A binder for this site on an acyltransferase from Bacteroidota has to satisfy two kinds of chemistry: a helical surface rich in aromatic and aliphatic side chains, and neighbouring loops crowded with arginines and acidic residues. All structures and binding effects described here are computed predictions, with no measurement behind them.

Target sequence: MRLTQYYIRTFRPRFYAALTRLFYSGRNVQFGRDFLCDSIPKIMIDRGATLKIGEKVELRRNVEIRVHQNSKIEIGSNVRIDRGVRLLTTNTAELHLEEGVRVGLYTVFNGGDSIRVGAKSLISGFVYLQTSMHGFKDRSQNVQNQGYDHAPIKLGKDCWLGTHVVILPGVELGQGVVVGSNAVVTKSAEDYKVIGGIPAKVLKERT

Starting design, a 76-residue minibinder: SYDDDDDWSADPGVPSDRQQDLDNLGPALEEFRRDMQMVAMMERIIAENNGDESNPRVRAAKQVLREAGLIPPAPQ

Every change is made to the binder, and each variant is built from and compared with the running best.

Trp8Tyr/Met36Leu alters both parts of the interface. Trp8, in the binder's opening loop, hydrogen-bonds to target Glu58 and lies against Arg60, Arg80, Ile81 and Asp82, while Met36 in helix 2 touches target Phe11. The variant ranks about level with the start and is not kept. Leucine preserves the Phe11 contact, but tyrosine only grazes target Arg80 and Arg102. The contacts do not explain why that loss costs so little.

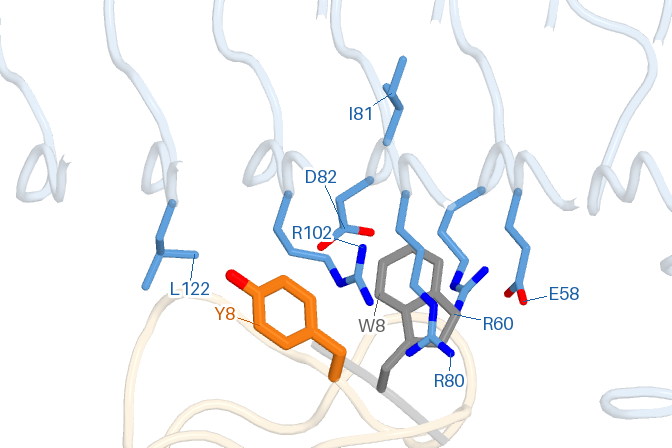
Trp8Tyr near target Glu58, Arg60, Arg80 and Arg102, with the old side chain gray, the new one orange and target residues blue. Dashes in these pictures mark polar contacts in a single prediction; the text follows the consensus of the predictions, so the two can differ.

In Asp11Leu/Arg18Lys, the loop aspartate starts out hydrogen-bonded to the backbone of target Gly125, and the helix 1 arginine pairs with target Asp38 while touching Ile8, Pro13 and Arg60. The result ranks lower, and its placement on the target is uncertain. Leucine's side chain cannot hydrogen-bond and lysine lacks arginine's broad guanidinium group, so either could be responsible.

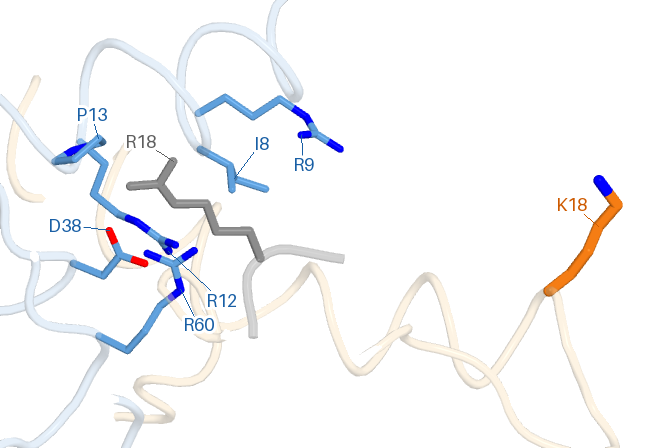
Arg18Lys, overlaid on the earlier pose, near target Ile8, Asp38 and Arg60.

Phe32Met replaces a helix 2 ring that rests on target Leu3 and Tyr7. It ranks higher and becomes the running best. Methionine has the same two partners, so the contacts offer no clear reason, though a flexible chain may fit between them more easily.

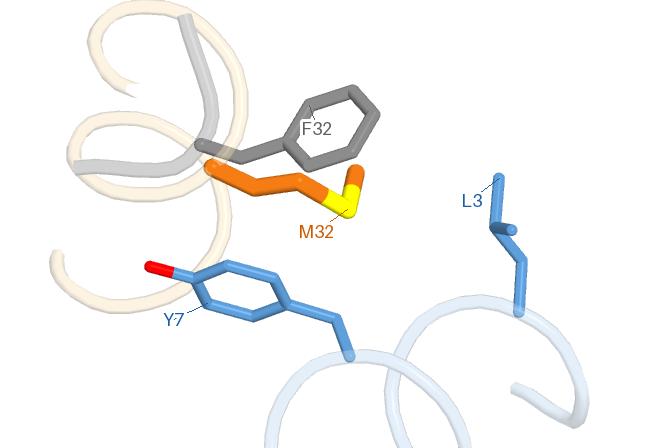
Phe32Met beside target Leu3 and Tyr7.

Asp35His/Ala68Val involves two residues flanking target Phe15. Asp35 in helix 2 also hydrogen-bonds to target Tyr7 and Tyr16, and Ala68 in helix 3 also touches target Phe11. This pair ranks higher, and both changes are carried forward. Histidine keeps the hydrogen bonds, and valine additionally reaches target Arg14. A polar ring may suit these aromatic surroundings better than a carboxylate, and valine may fill more space, but their contributions cannot be separated.

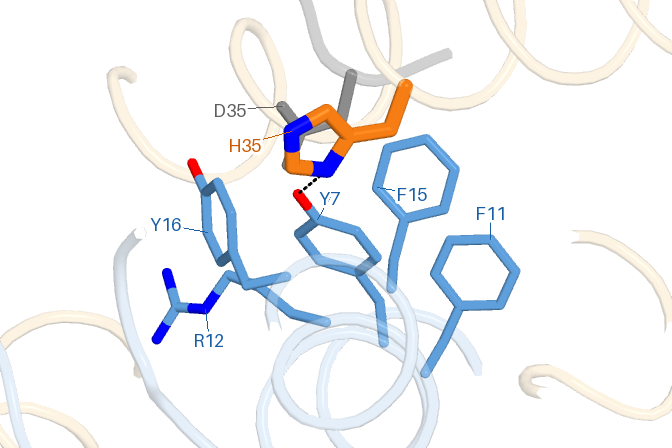
Asp35His among target Tyr7, Phe15 and Tyr16.

Asp21Glu/Val68Ala lengthens a helix 1 acid that touches target Ile8 and pairs with Arg12 and Arg61, and shortens the valine against target Phe11, Arg14 and Phe15. It ranks far lower. Glutamate retains both salt bridges but leaves Ile8, and alanine no longer reaches Arg14. Close packing therefore seems to matter alongside charge.

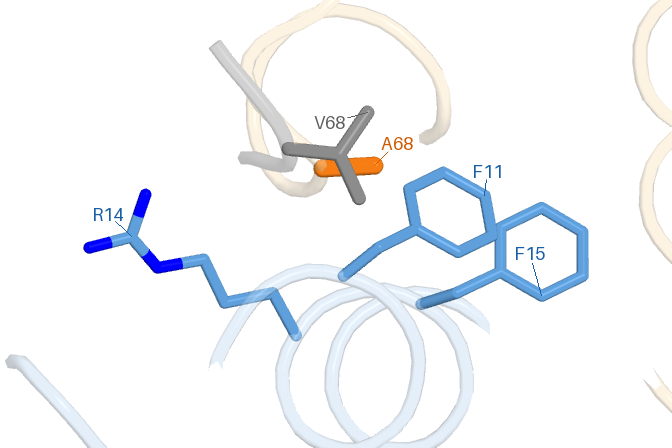
Val68Ala facing target Phe11, Arg14 and Phe15.

Asp17Asn/Gln19Ala falls in helix 1, where Asp17 touches target Arg61 and forms a salt bridge with Arg83, and Gln19 just brushes target Arg9. The ranking is lower. Asparagine is left with a marginal contact to target Arg60, and alanine is as peripheral as glutamine was, making the lost salt bridge the likelier cause.

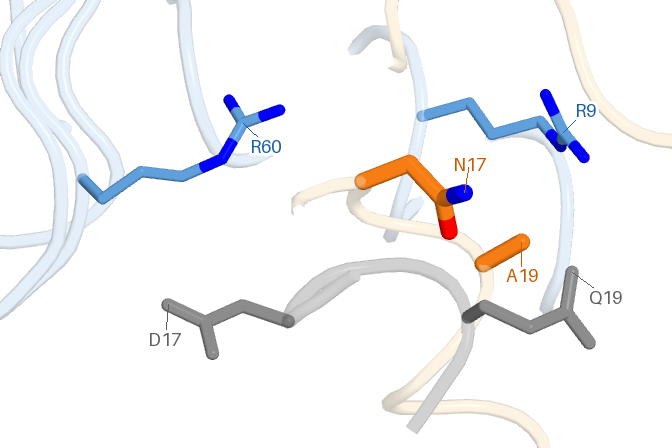
Asp17Asn/Gln19Ala near target Arg9 and Arg60, with the old binder overlaid on the new pose.

Glu31Arg reverses the charge of a helix 2 residue that pairs with target Arg12 and hydrogen-bonds to Tyr16. It ranks lower. The new arginine sits close to target Arg12 and Arg61, so attraction probably gives way to repulsion.

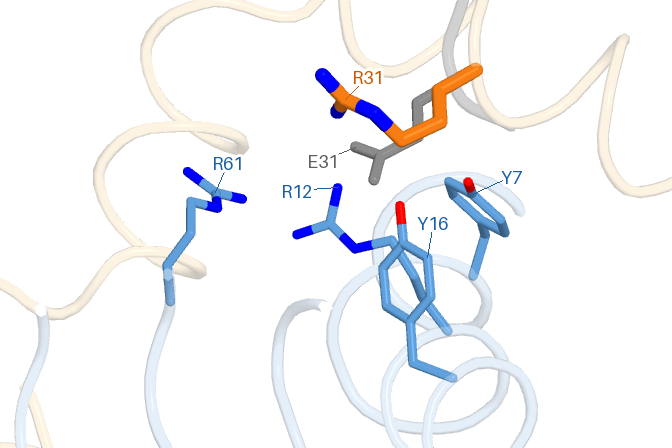
Glu31Arg near target Arg12, Tyr16 and Arg61.

His35Asn/Val68Thr swaps the histidine among target Tyr7, Phe15 and Tyr16, together with the valine on target Phe11, Arg14 and Phe15. The running best ranks higher than this variant. Asparagine makes both tyrosine hydrogen bonds but stops packing against Tyr7, and threonine loses Arg14. Hydrogen bonding alone appears insufficient on this largely nonpolar patch.

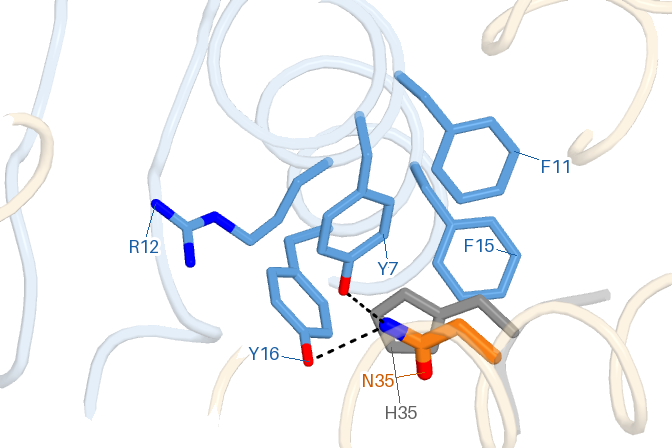
His35Asn among target Tyr7, Phe15 and Tyr16.

Ser9Arg/Asp21Tyr enlarges a loop serine that skims target Asp82 and replaces the aspartate bridging target Arg12 and Arg61. The design ranks far lower, and the binder shifts. Its new arginine pairs with target Asp38 and Glu58, but the tyrosine finds no stable partner and binder Asp17 loses target Arg83. The new salt bridges apparently fail to make up for the old ones.

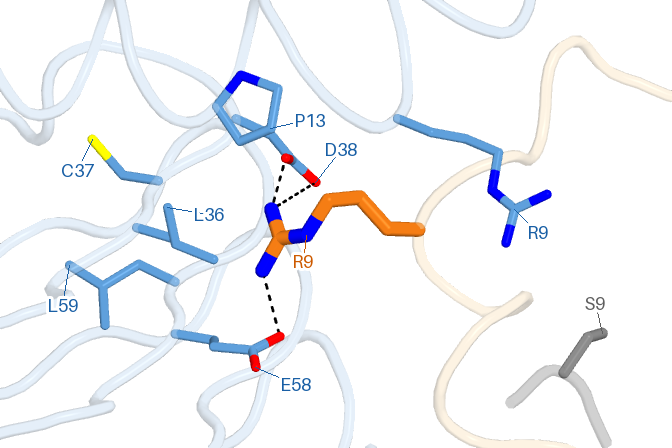
Ser9Arg near target Pro13, Asp38 and Glu58, with the old binder overlaid on the new pose.

Asp21Leu/Glu31Val puts aliphatic side chains in place of two acids that both pair with target Arg12. This combination ranks far lower, with no reliable binding pose. Target Arg12 and Arg61 are presumably left without nearby countercharge.

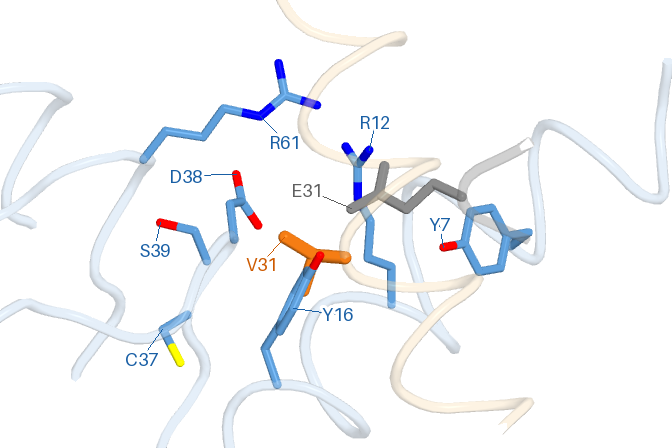
Glu31Val, overlaid on the earlier pose, near target Arg12, Tyr16 and Arg61.

In Leu25Pro/Gln63Phe, the helix 2 leucine rests on target Thr4, and the helix 3 glutamine hardly reaches target Arg21 and Leu22. The variant ranks higher and takes over as the running best. Phenylalanine covers target Ala18, Arg21 and Leu22, while proline largely releases Thr4, which binder Leu29 now contacts. Extra nonpolar burial is a plausible reason, although proline may also help by shaping the start of its helix.

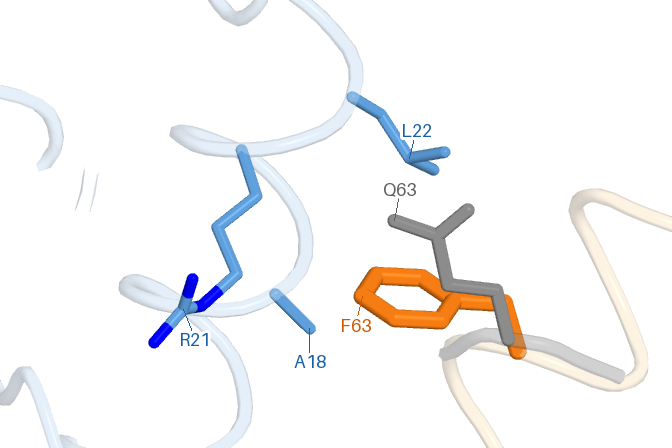
Gln63Phe beside target Ala18, Arg21 and Leu22.

Trp8Asp/Arg18Tyr exchanges the tryptophan spread over target Glu58, Arg60 and Arg80 to Asp82, and the arginine paired with target Asp38. It ranks lower. Aspartate forms a salt bridge with Arg80 but covers little else, and tyrosine offers Asp38 only a neutral hydrogen bond. Since an earlier variant tolerates losing the tryptophan, the broken Asp38 pairing may weigh more.

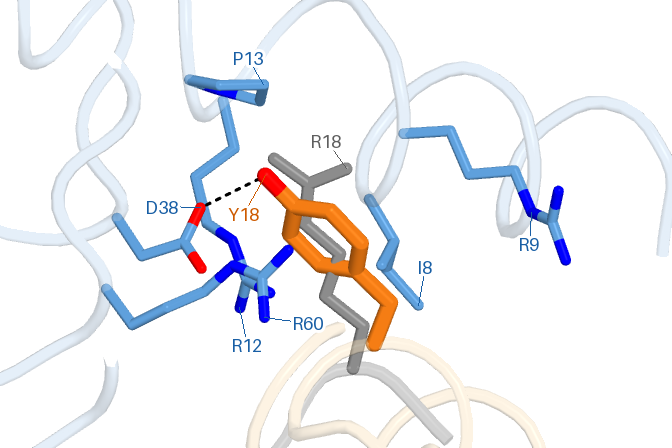
Arg18Tyr near target Ile8, Asp38 and Arg60.

Ala28Asp/Glu67Ala alters a helix 2 alanine against target Ile8 and a helix 3 glutamate against target Ala18. This design ranks far lower and sits differently on the target. The aspartate makes no lasting contact, and the new alanine only grazes target Arg14 and Ala18. Placing a charge against isoleucine is a likely cost, though the shortened side chain at 67 may contribute.

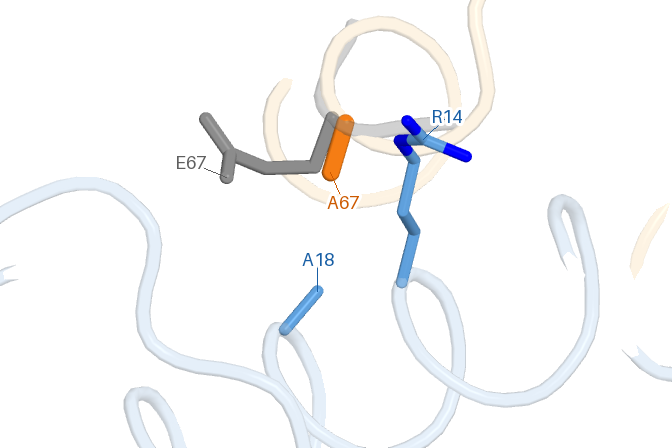
Glu67Ala near target Arg14 and Ala18.

Ser9Asp/Val68Ala changes the serine, which now hydrogen-bonds to target Asp82, and the valine on target Phe11, Arg14 and Phe15. Together they rank lower. The aspartate brings a like charge next to Asp82, and alanine touches only Phe15, so both repulsion and thinner packing may be involved.

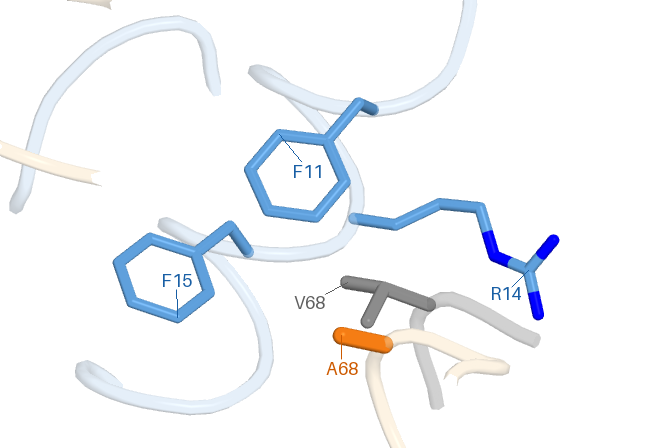
Val68Ala near target Phe11, Arg14 and Phe15.

Glu67Gln neutralises the residue lying on target Ala18. Its rank is essentially unchanged, and the running best stays. Glutamine makes the same contact, suggesting that charge is dispensable here.

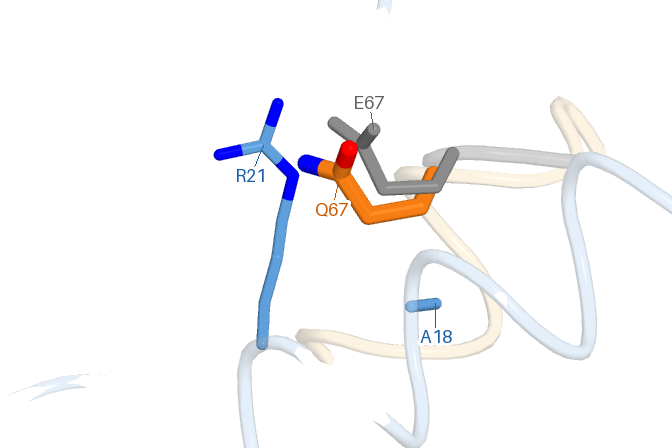
Glu67Gln beside target Ala18 and Arg21.

Val64Pro/Val68Ala replaces two helix 3 valines, the first on target Phe15, Ala18 and Leu22, the second on target Phe11, Arg14 and Phe15. The variant ranks lower. Proline keeps its predecessor's contacts and adds target Leu19, but may strain the helix because it lacks a backbone NH. Alanine again misses Arg14.

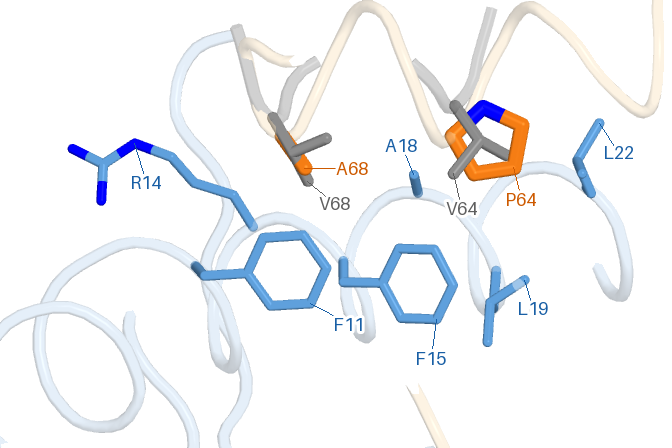
Val64Pro/Val68Ala along target Phe11, Arg14, Phe15, Ala18 and Leu22.

Arg18Val/Leu70Arg substitutes the arginine paired with target Asp38 and a loop leucine at the edge of target Phe11. It ranks lower. Valine touches target Ile8 and Arg9 but cannot pair with Asp38, and the new arginine has no consistent partner. The missing salt bridge is the more evident loss.

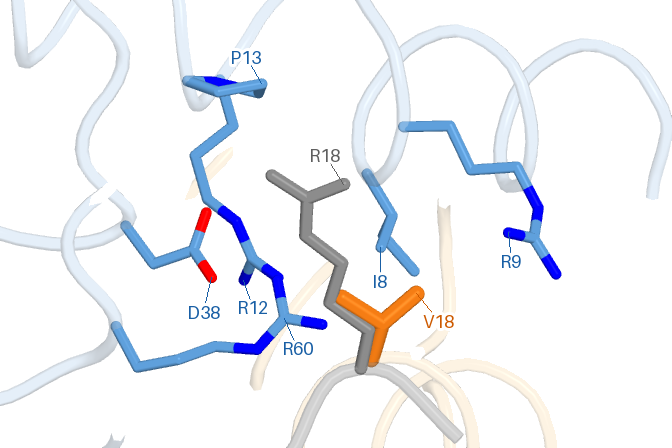
Arg18Val near target Ile8, Arg9 and Asp38.

The best design overall carries Leu25Pro/Phe32Met/Asp35His/Gln63Phe/Ala68Val. It ranks far higher than the start, and its interface is predicted with confidence.

Final sequence: SYDDDDDWSADPGVPSDRQQDLDNPGPALEEMRRHMQMVAMMERIIAENNGDESNPRVRAAKFVLREVGLIPPAPQ

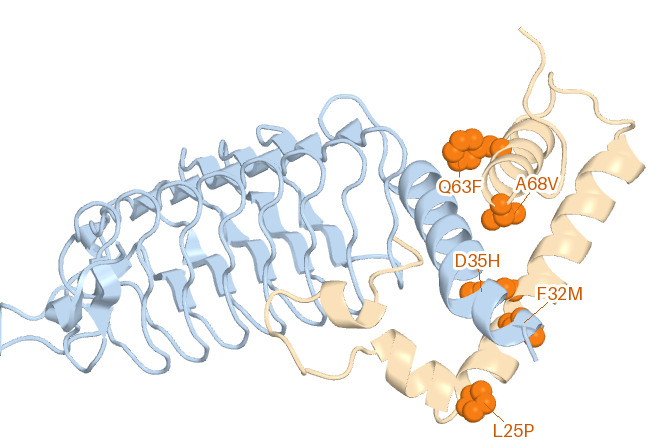
The final complex, with the target pale blue, the binder pale orange and side chains that differ from the start as orange spheres.

Against the target's helical surface, the predictions favor close, mostly nonpolar packing: binder Met32 on target Leu3 and Tyr7, a small residue at 28 against target Ile8, and Phe63, Val64 and Val68 along the target from Phe11 to Leu22. Binder His35 supplies both a ring and hydrogen bonds for the target's tyrosines. Around the charged residues, they favor acids at binder 17, 21 and 31 facing target Arg83, Arg12 and Arg61, arginine at 18 for target Asp38, and a neutral hydrogen-bonding residue at 9 for target Asp82. Binder Trp8 makes broad contact but appears replaceable by tyrosine, and position 67 needs no charge.

The predictions disfavor a positive charge at 31, removing the paired acids or Arg18, a charge at 28, proline within helix 3, and a smaller or more polar residue at 68. Most of these preferences rest on paired changes, and only those at 31, 32 and 67 are tested alone.